A tryptophan in a helix near the end of the chain marks the site considered here, on a Bacteroidota protein annotated as ammonia monooxygenase (the sequence may be a single domain). The binder is a nanobody. All structures and binding effects below are computed, and none has been measured.

Target: MTKFHEIKEGVFVFHCPGCNEIHIVDSRWTFNENVNTPTISPSLLVRYRHPKGHSNKNPAPLGYSGEYVEEVCHSFIKDGAIQFLPDCTHKMAGTTVDIPDFETLHPDWKDL

Starting nanobody: EVQLVESGGGLVQAGGSLRLSCVASGIDISDHFMAWYRQPPGNERDWVATIIDTKIAYADSVKGRFTVSRDNAKNTLYLQMNSLEPEDTATYYCWDIDNFIWGQGTLVTVSS

Backbone model:
Amino acid sequence: MTKFHEIKEGVFVFHCPGCNEIHIVDSRWTFNENVNTPTISPSLLVRYRHPKGHSNKNPAPLGYSGEYVEEVCHSFIKDGAIQFLPDCTHKMAGTTVDIPDFETLHPDWKDL
Amino acid sequence: EVQLVESGGGLVQAGGSLRLSCVASGIDISDHFMAWYRQPPGNERDWVATIIDTKIAYADSVKGRFTVSRDNAKNTLYLQMNSLEPEDTATYYCWDIDNFIWGQGTLVTVSS
Repeated sequence: MTKFHEIKEGVFVFHCPGCNEIHIVDSRWTFNENVNTPTISPSLLVRYRHPKGHSNKNPAPLGYSGEYVEEVCHSFIKDGAIQFLPDCTHKMAGTTVDIPDFETLHPDWKDL
Repeated sequence: EVQLVESGGGLVQAGGSLRLSCVASGIDISDHFMAWYRQPPGNERDWVATIIDTKIAYADSVKGRFTVSRDNAKNTLYLQMNSLEPEDTATYYCWDIDNFIWGQGTLVTVSS
């Protein structure tokens, strides 16, 4: 079981259950070097933008010129669990959940 | 402002070819970890290909037919799609894994 998948020396990816997307951890964080029960310090802050009211499952129309919203995923990762801080904009804000096995969710990344 | 813009989608007959472009602005993607994903109508987003440094991996369903390349001078990622099949019909997205930035998508429709 591998929660952090190494894609390059010192660069890891994991599946974030809050965003349902892959996040990167690199040398900016102190890492306990345990890919099965990862701990990193300090917190992980991911920011991204998308068209308001739209998502990857409901993409904006071609030529969309409306508003964009910023999403925030802010967390601590300790002992293989991810604790989402209250400033997250996704539905898991303020909860702690287990980080899923990366290779189970992303088997197609086998050659990376 | 930082964004990825896909283009080159359209309607094509089965057996045909298309070349998709993903042009980055506000950020230099020349050494970034990048991916192509697609979302068939009414389905979830599927992985197509990933490029990390000089390594490229493809989904089994597109291997041998699709080719990823980049042009660093134009800050652009490409997806060359050959021998297109109706099952390739989808909205195609590029993704900057390093910065967690998705493009808006470009629609590819393959008719029989």

Numbering runs sequentially along each chain, without an antibody scheme. Mutations are always in the binder, and each round starts from, and is compared with, the current lead.

## Round 1

Problem: The starting design has no reliable modelled placement on the target. What does Ile52Pro in CDR2 do?

Solution: It is predicted to be harmful. Proline restricts the backbone, but with both placements uncertain, no contact explains the result.

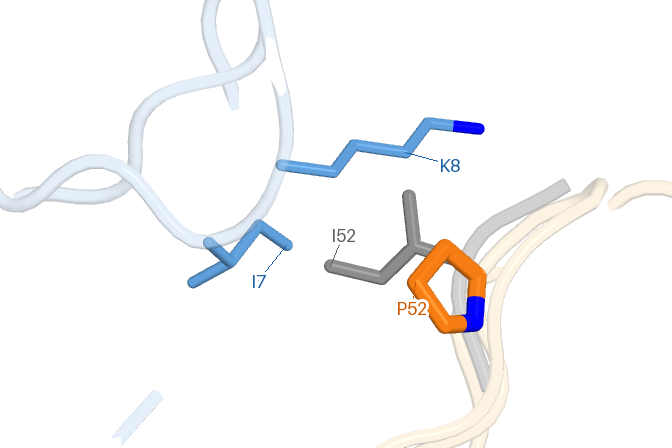
Ile52Pro, with the old binder overlaid on the new pose, shows the old side chain in gray, the new in orange and target Ile7 and Lys8 in blue. Only one of the repeated predictions is pictured each time, with dashes for its possible hydrogen bonds; the description keeps to bonds found in a majority of the models.

## Round 2

Problem: How does Phe100Gly in CDR3 fare?

Solution: It is inferior by the score. An aromatic ring gives way to a flexible residue, and the placement stays unresolved.

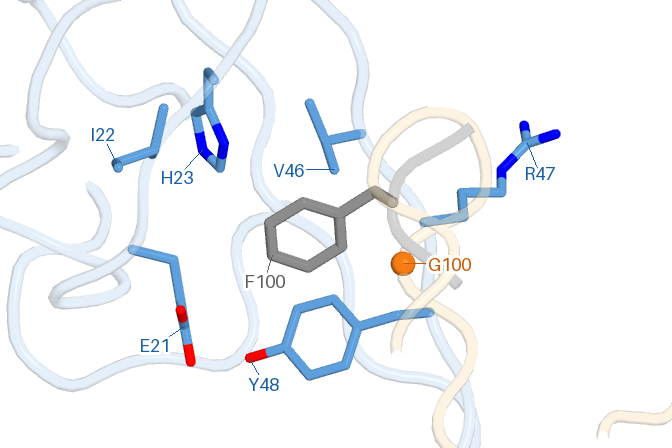
Phe100Gly beside target Glu21, His23, Val46 and Tyr48.

## Round 3

Problem: What follows from Thr50Ser and Ala57Gly in CDR2, with Trp95Ala in CDR3?

Solution: Together they are predicted to impair binding. All three side chains shrink, and none can be singled out.

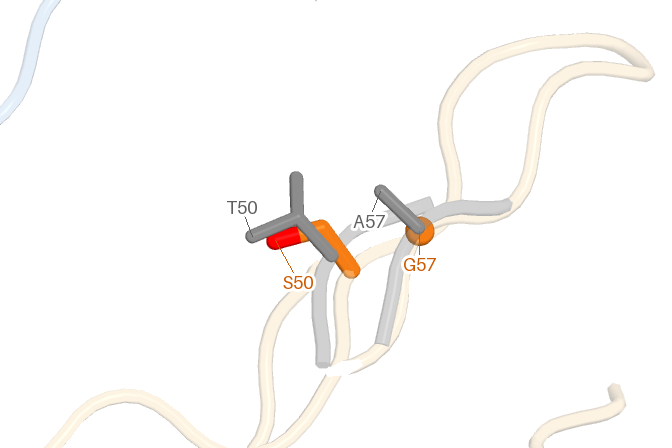
Thr50Ser and Ala57Gly, with the old binder overlaid on the new pose and no target residue near enough to draw.

## Round 4

Problem: What does Ile97Asn do in CDR3?

Solution: This mutation is predicted to be harmful. A hydrophobic side chain becomes a polar amide, with no trustworthy contacts to interpret.

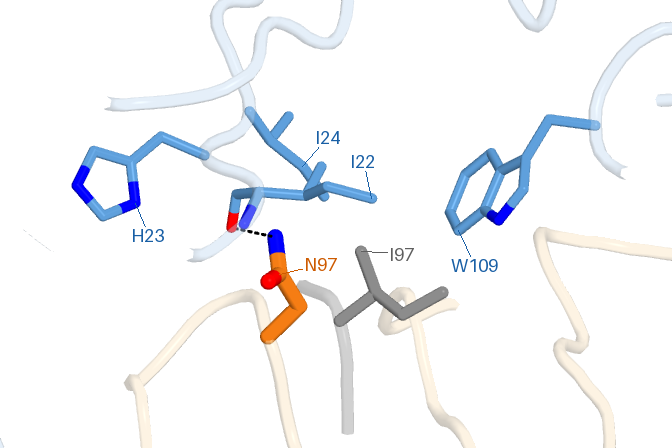
Ile97Asn near target Ile22, His23, Ile24 and Trp109.

## Round 5

Problem: How does Phe33Gly in CDR1 compare?

Solution: By the score, it is inferior. The whole side chain goes, and the nanobody still finds no definite position.

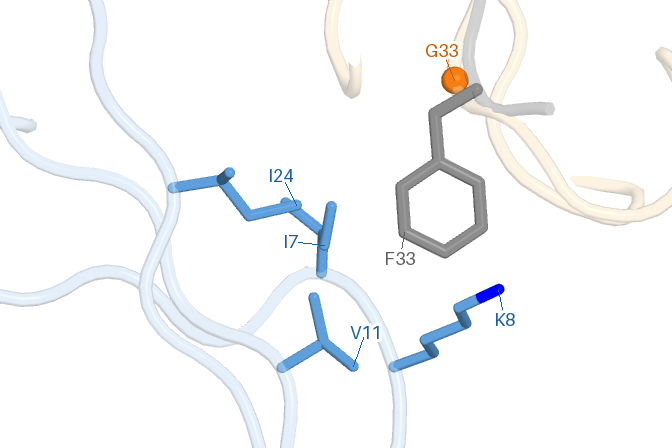
Phe33Gly near target Ile7, Lys8, Val11 and Ile24.

## Round 6

Problem: What happens with Ile97Ala in CDR3?

Solution: It is predicted to be harmless, with no real gain. Alanine is smaller but still nonpolar. Placement remains uncertain, and the starting design stays the current lead.

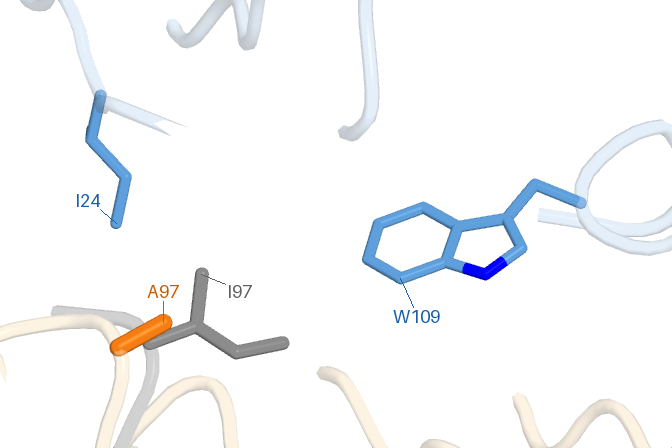
Ile97Ala beside target Ile24 and Trp109.

## Round 7

Problem: What comes of Phe33Leu in CDR1, with Ile52Leu and Ile56Thr in CDR2?

Solution: The modelled interface improves greatly, and this becomes the current lead. A credible complex now appears. Binder Leu33 rests against target Ile7 and Trp109, Leu52 meets target Ile7 and Lys8, and Thr56 grazes target Asp111 and Leu112. Leucine may fit the hydrophobic patch more easily than a rigid phenyl ring, but the credit belongs to the set.

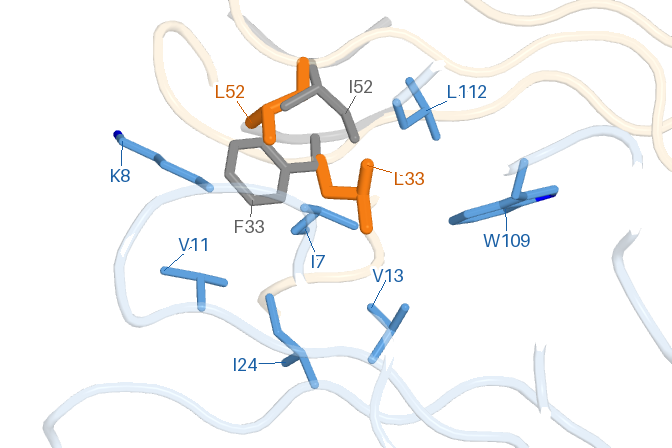
Phe33Leu and Ile52Leu among target Ile7, Lys8, Ile24 and Trp109.

## Round 8

Problem: How do Leu52Gln and Asp53Gln in CDR2, plus Phe100Asn in CDR3, fare?

Solution: They are predicted to impair binding severely, and the placement becomes unreliable again. In the current lead, Phe100 lies against target Glu21, His23, Val46 and Tyr48, Leu52 covers target Ile7 and Lys8, and Asp53 brushes that lysine. Losing nonpolar packing in both loops is a plausible cause.

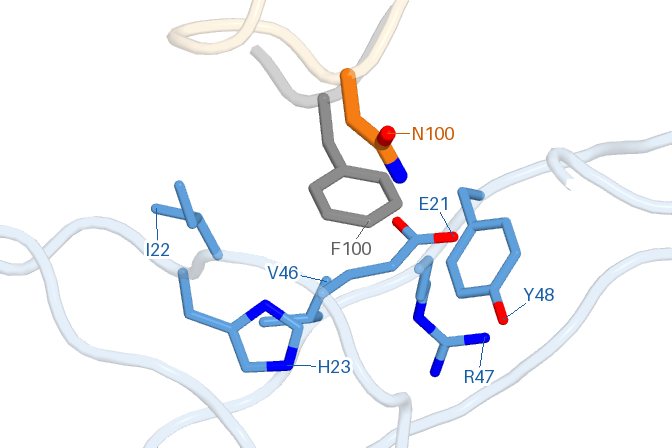
Phe100Asn facing target Glu21, His23, Val46 and Tyr48.

## Round 9

Problem: What is the effect of Asp98Asn in CDR3?

Solution: It is predicted to be helpful and joins the current lead. Aspartate skimmed target Ile24 and Arg28, while asparagine skims only Ile24. In the binder's framework, Arg45 gains a hydrogen bond to the backbone of target Asn56, and Trp102 also bonds to that residue, though Glu44 loses its salt bridge to target Lys57. A neutral amide may sit better beside isoleucine, or the benefit may be indirect.

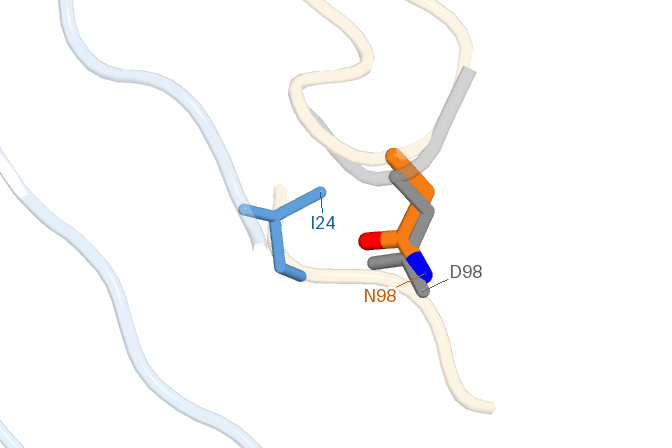
Asp98Asn next to target Ile24.

## Round 10

Problem: What does Ala57Met do in CDR2?

Solution: The modelled interface deteriorates. Methionine keeps alanine's contact with target Leu112 and reaches Trp109, but binder Arg45 and Trp102 lose their hydrogen bonds to target Asn56. The added bulk may shift the whole nanobody.

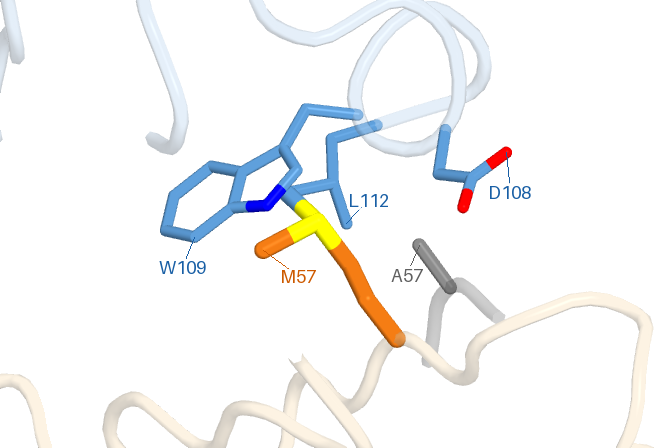
Ala57Met beside target Asp108, Trp109 and Leu112.

## Round 11

Problem: How do Asp53Trp, Thr56Val and Ala57Glu in CDR2 compare?

Solution: The trio is far inferior by the score, leaving no dependable placement. Previously, Ala57 sat against target Leu112, while the other two made only glancing contacts. Glutamate near target Asp108 and Asp111 could be repelled, although its effect is not isolated.

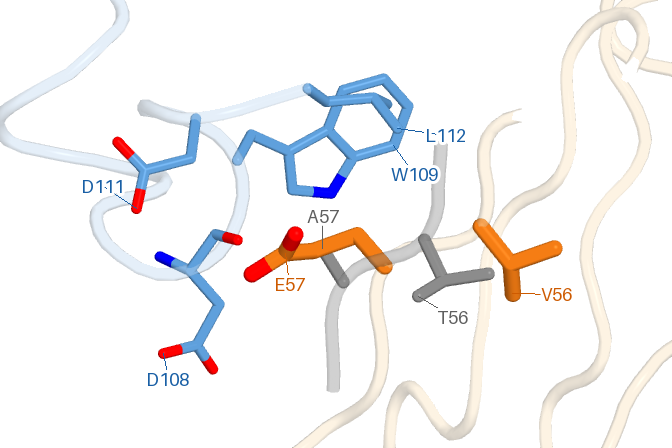
Ala57Glu and Thr56Val near target Asp108, Trp109, Asp111 and Leu112.

## Round 12

Problem: What about Ala57Ser?

Solution: It is predicted to be harmful. Serine still meets target Leu112, but binder Lys55 no longer does. Meanwhile Glu44 regains its salt bridge to target Lys57, and Arg45 adds a hydrogen bond to target Asn56. A hydroxyl may suit the leucine's surroundings less well than a plain methyl.

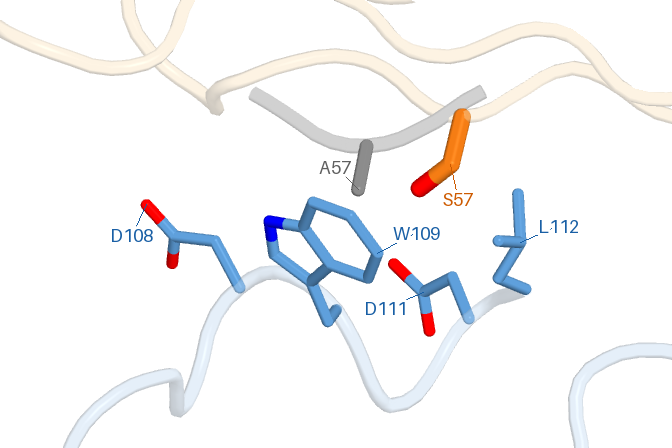
Ala57Ser beside target Asp108, Trp109, Asp111 and Leu112.

## Round 13

Problem: What follows from Phe100Ala in CDR3?

Solution: The mutation is predicted to impair binding. Where the ring covered target Glu21, His23, Val46 and Tyr48, alanine scarcely reaches Val46, Arg47 and Tyr48. The framework rearranges its hydrogen bonds to target Asn56 and loses packing at target Pro59 and Leu62. This position probably needs a longer reach.

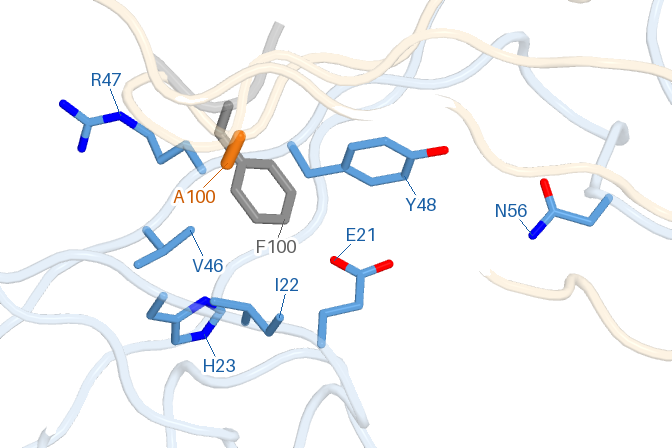
Phe100Ala facing target Glu21, His23, Val46 and Tyr48.

## Round 14

Problem: What do Leu52Phe, Ala57Asp and Tyr58Lys do in CDR2?

Solution: The modelled interface deteriorates sharply. Phe52 retains leucine's partners, while Lys58 loses tyrosine's light touch on target Asp108. Asp57 hydrogen-bonds to the backbone of target Asp111, but brings like charges together, a likely penalty. Binder Arg45 also loses its bond to the backbone of target Asn56, and Lys55 leaves target Leu112.

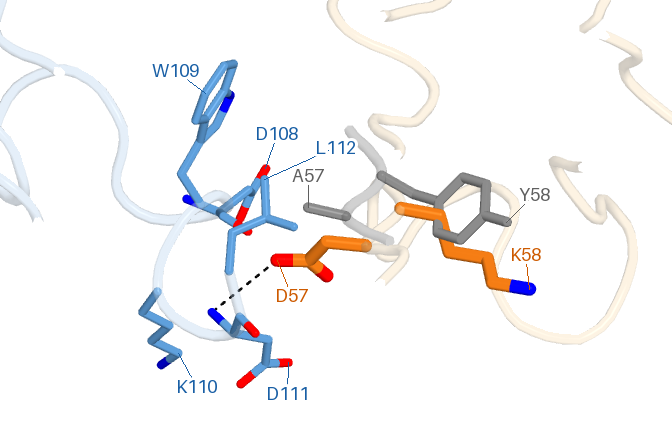
Ala57Asp and Tyr58Lys near target Asp108, Trp109, Asp111 and Leu112.

## Round 15

Problem: How do Leu52Asp and Tyr58His in CDR2, with Phe100Lys in CDR3, fare?

Solution: They are predicted to be harmless, scoring about level, and the current lead stands. Asp52 trades packing for a salt bridge with target Lys8, and His58, like tyrosine, grazes target Asp108. Lys100 still lies along target Val46 and Tyr48, and hydrogen-bonds to target His23 and the Ile22 backbone. New polar contacts may offset the lost packing.

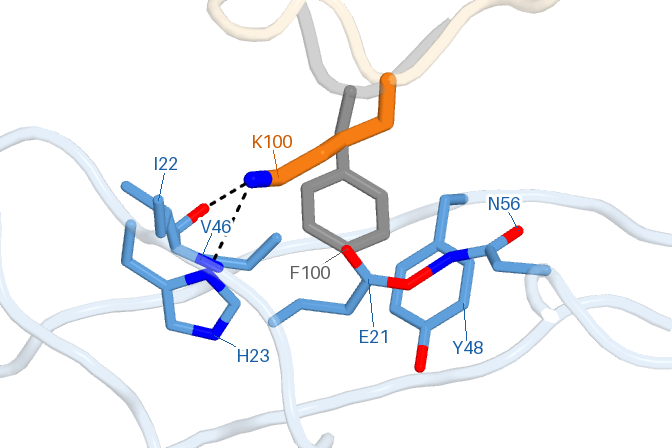
Phe100Lys among target Ile22, His23, Val46 and Tyr48.

## Round 16

Problem: What does Leu52Ile, restoring the original CDR2 residue, do?

Solution: It is superior by the score and enters the current lead. Isoleucine keeps contact with target Lys8 but drops Ile7, so the contacts do not explain the gain. Leucine here was probably not the source of the advance in round 7.

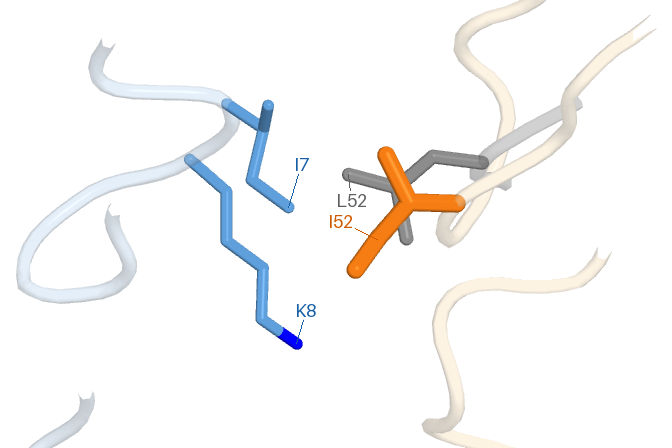
Leu52Ile beside target Ile7 and Lys8.

## Round 17

Problem: What is the effect of Thr50Ile in CDR2?

Solution: It is predicted to be harmful. Both side chains meet target Trp109 and Leu112, but binder Trp47 now loses its contact with Trp109. The larger isoleucine may crowd out its neighbour.

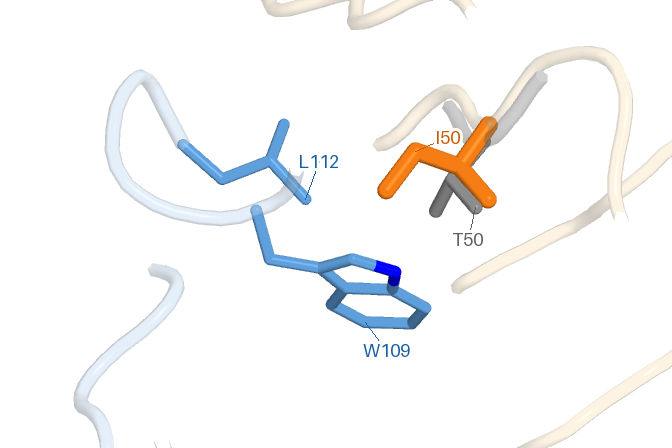
Thr50Ile against target Trp109 and Leu112.

## Round 18

Problem: What comes of Lys55Pro, Thr56Pro and Ala57Ser in CDR2?

Solution: The modelled interface deteriorates. Lys55 had hydrogen-bonded to the backbone of target Ile7 and leaned on Leu112, whereas neither proline holds a lasting contact. Ser57 stays on target Leu112. Binder Leu33 leaves target Trp109, and Arg45 exchanges its bonds to the backbone of target Asn56 and Lys57 for another to Asn56. The prolines may distort the loop, though Ala57Ser was unfavorable alone.

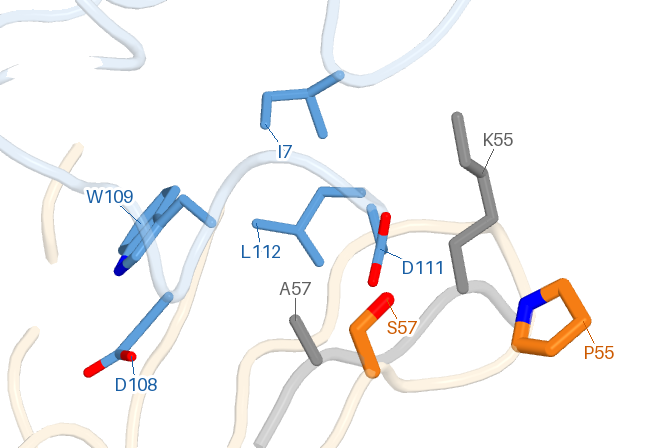
Ala57Ser and Lys55Pro near target Ile7, Trp109, Asp111 and Leu112.

## The resulting design

The best design comes from round 16 and differs from the start by Phe33Leu, Ile56Thr and Asp98Asn. It is far superior to the start by the score, with a confidently predicted interface.

Final nanobody: EVQLVESGGGLVQAGGSLRLSCVASGIDISDHLMAWYRQPPGNERDWVATIIDTKTAYADSVKGRFTVSRDNAKNTLYLQMNSLEPEDTATYYCWDINNFIWGQGTLVTVSS

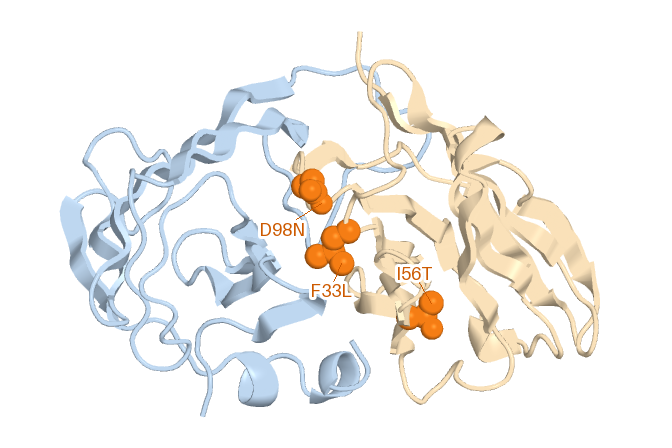
The final complex shows the target in pale blue and the binder in pale orange, with side chains that differ from the start as orange spheres.

## What this target wants

The predictions favor closely fitted packing around target Trp109, Leu112 and Ile7, supplied by binder Leu33, Trp47, Thr50, Ala57 and Ile97. Nearby, Ile52 and acidic Asp53 engage target Lys8, while Lys55 bonds to the backbone of target Ile7.

In CDR3, they favor neutral asparagine at 98 and a side chain at 100 long enough to cover target Val46 and Tyr48. Phenylalanine serves, and lysine is tolerated in combination with other mutations. The framework contributes too, with Arg45 and Trp102 hydrogen-bonding to target Asn56.

The predictions argue against extra bulk at binder positions 50 and 57, serine at 57 and short side chains at 100. Prolines at the CDR2 positions tried also fare poorly, as do acids at 57, although those acids appear only alongside other mutations.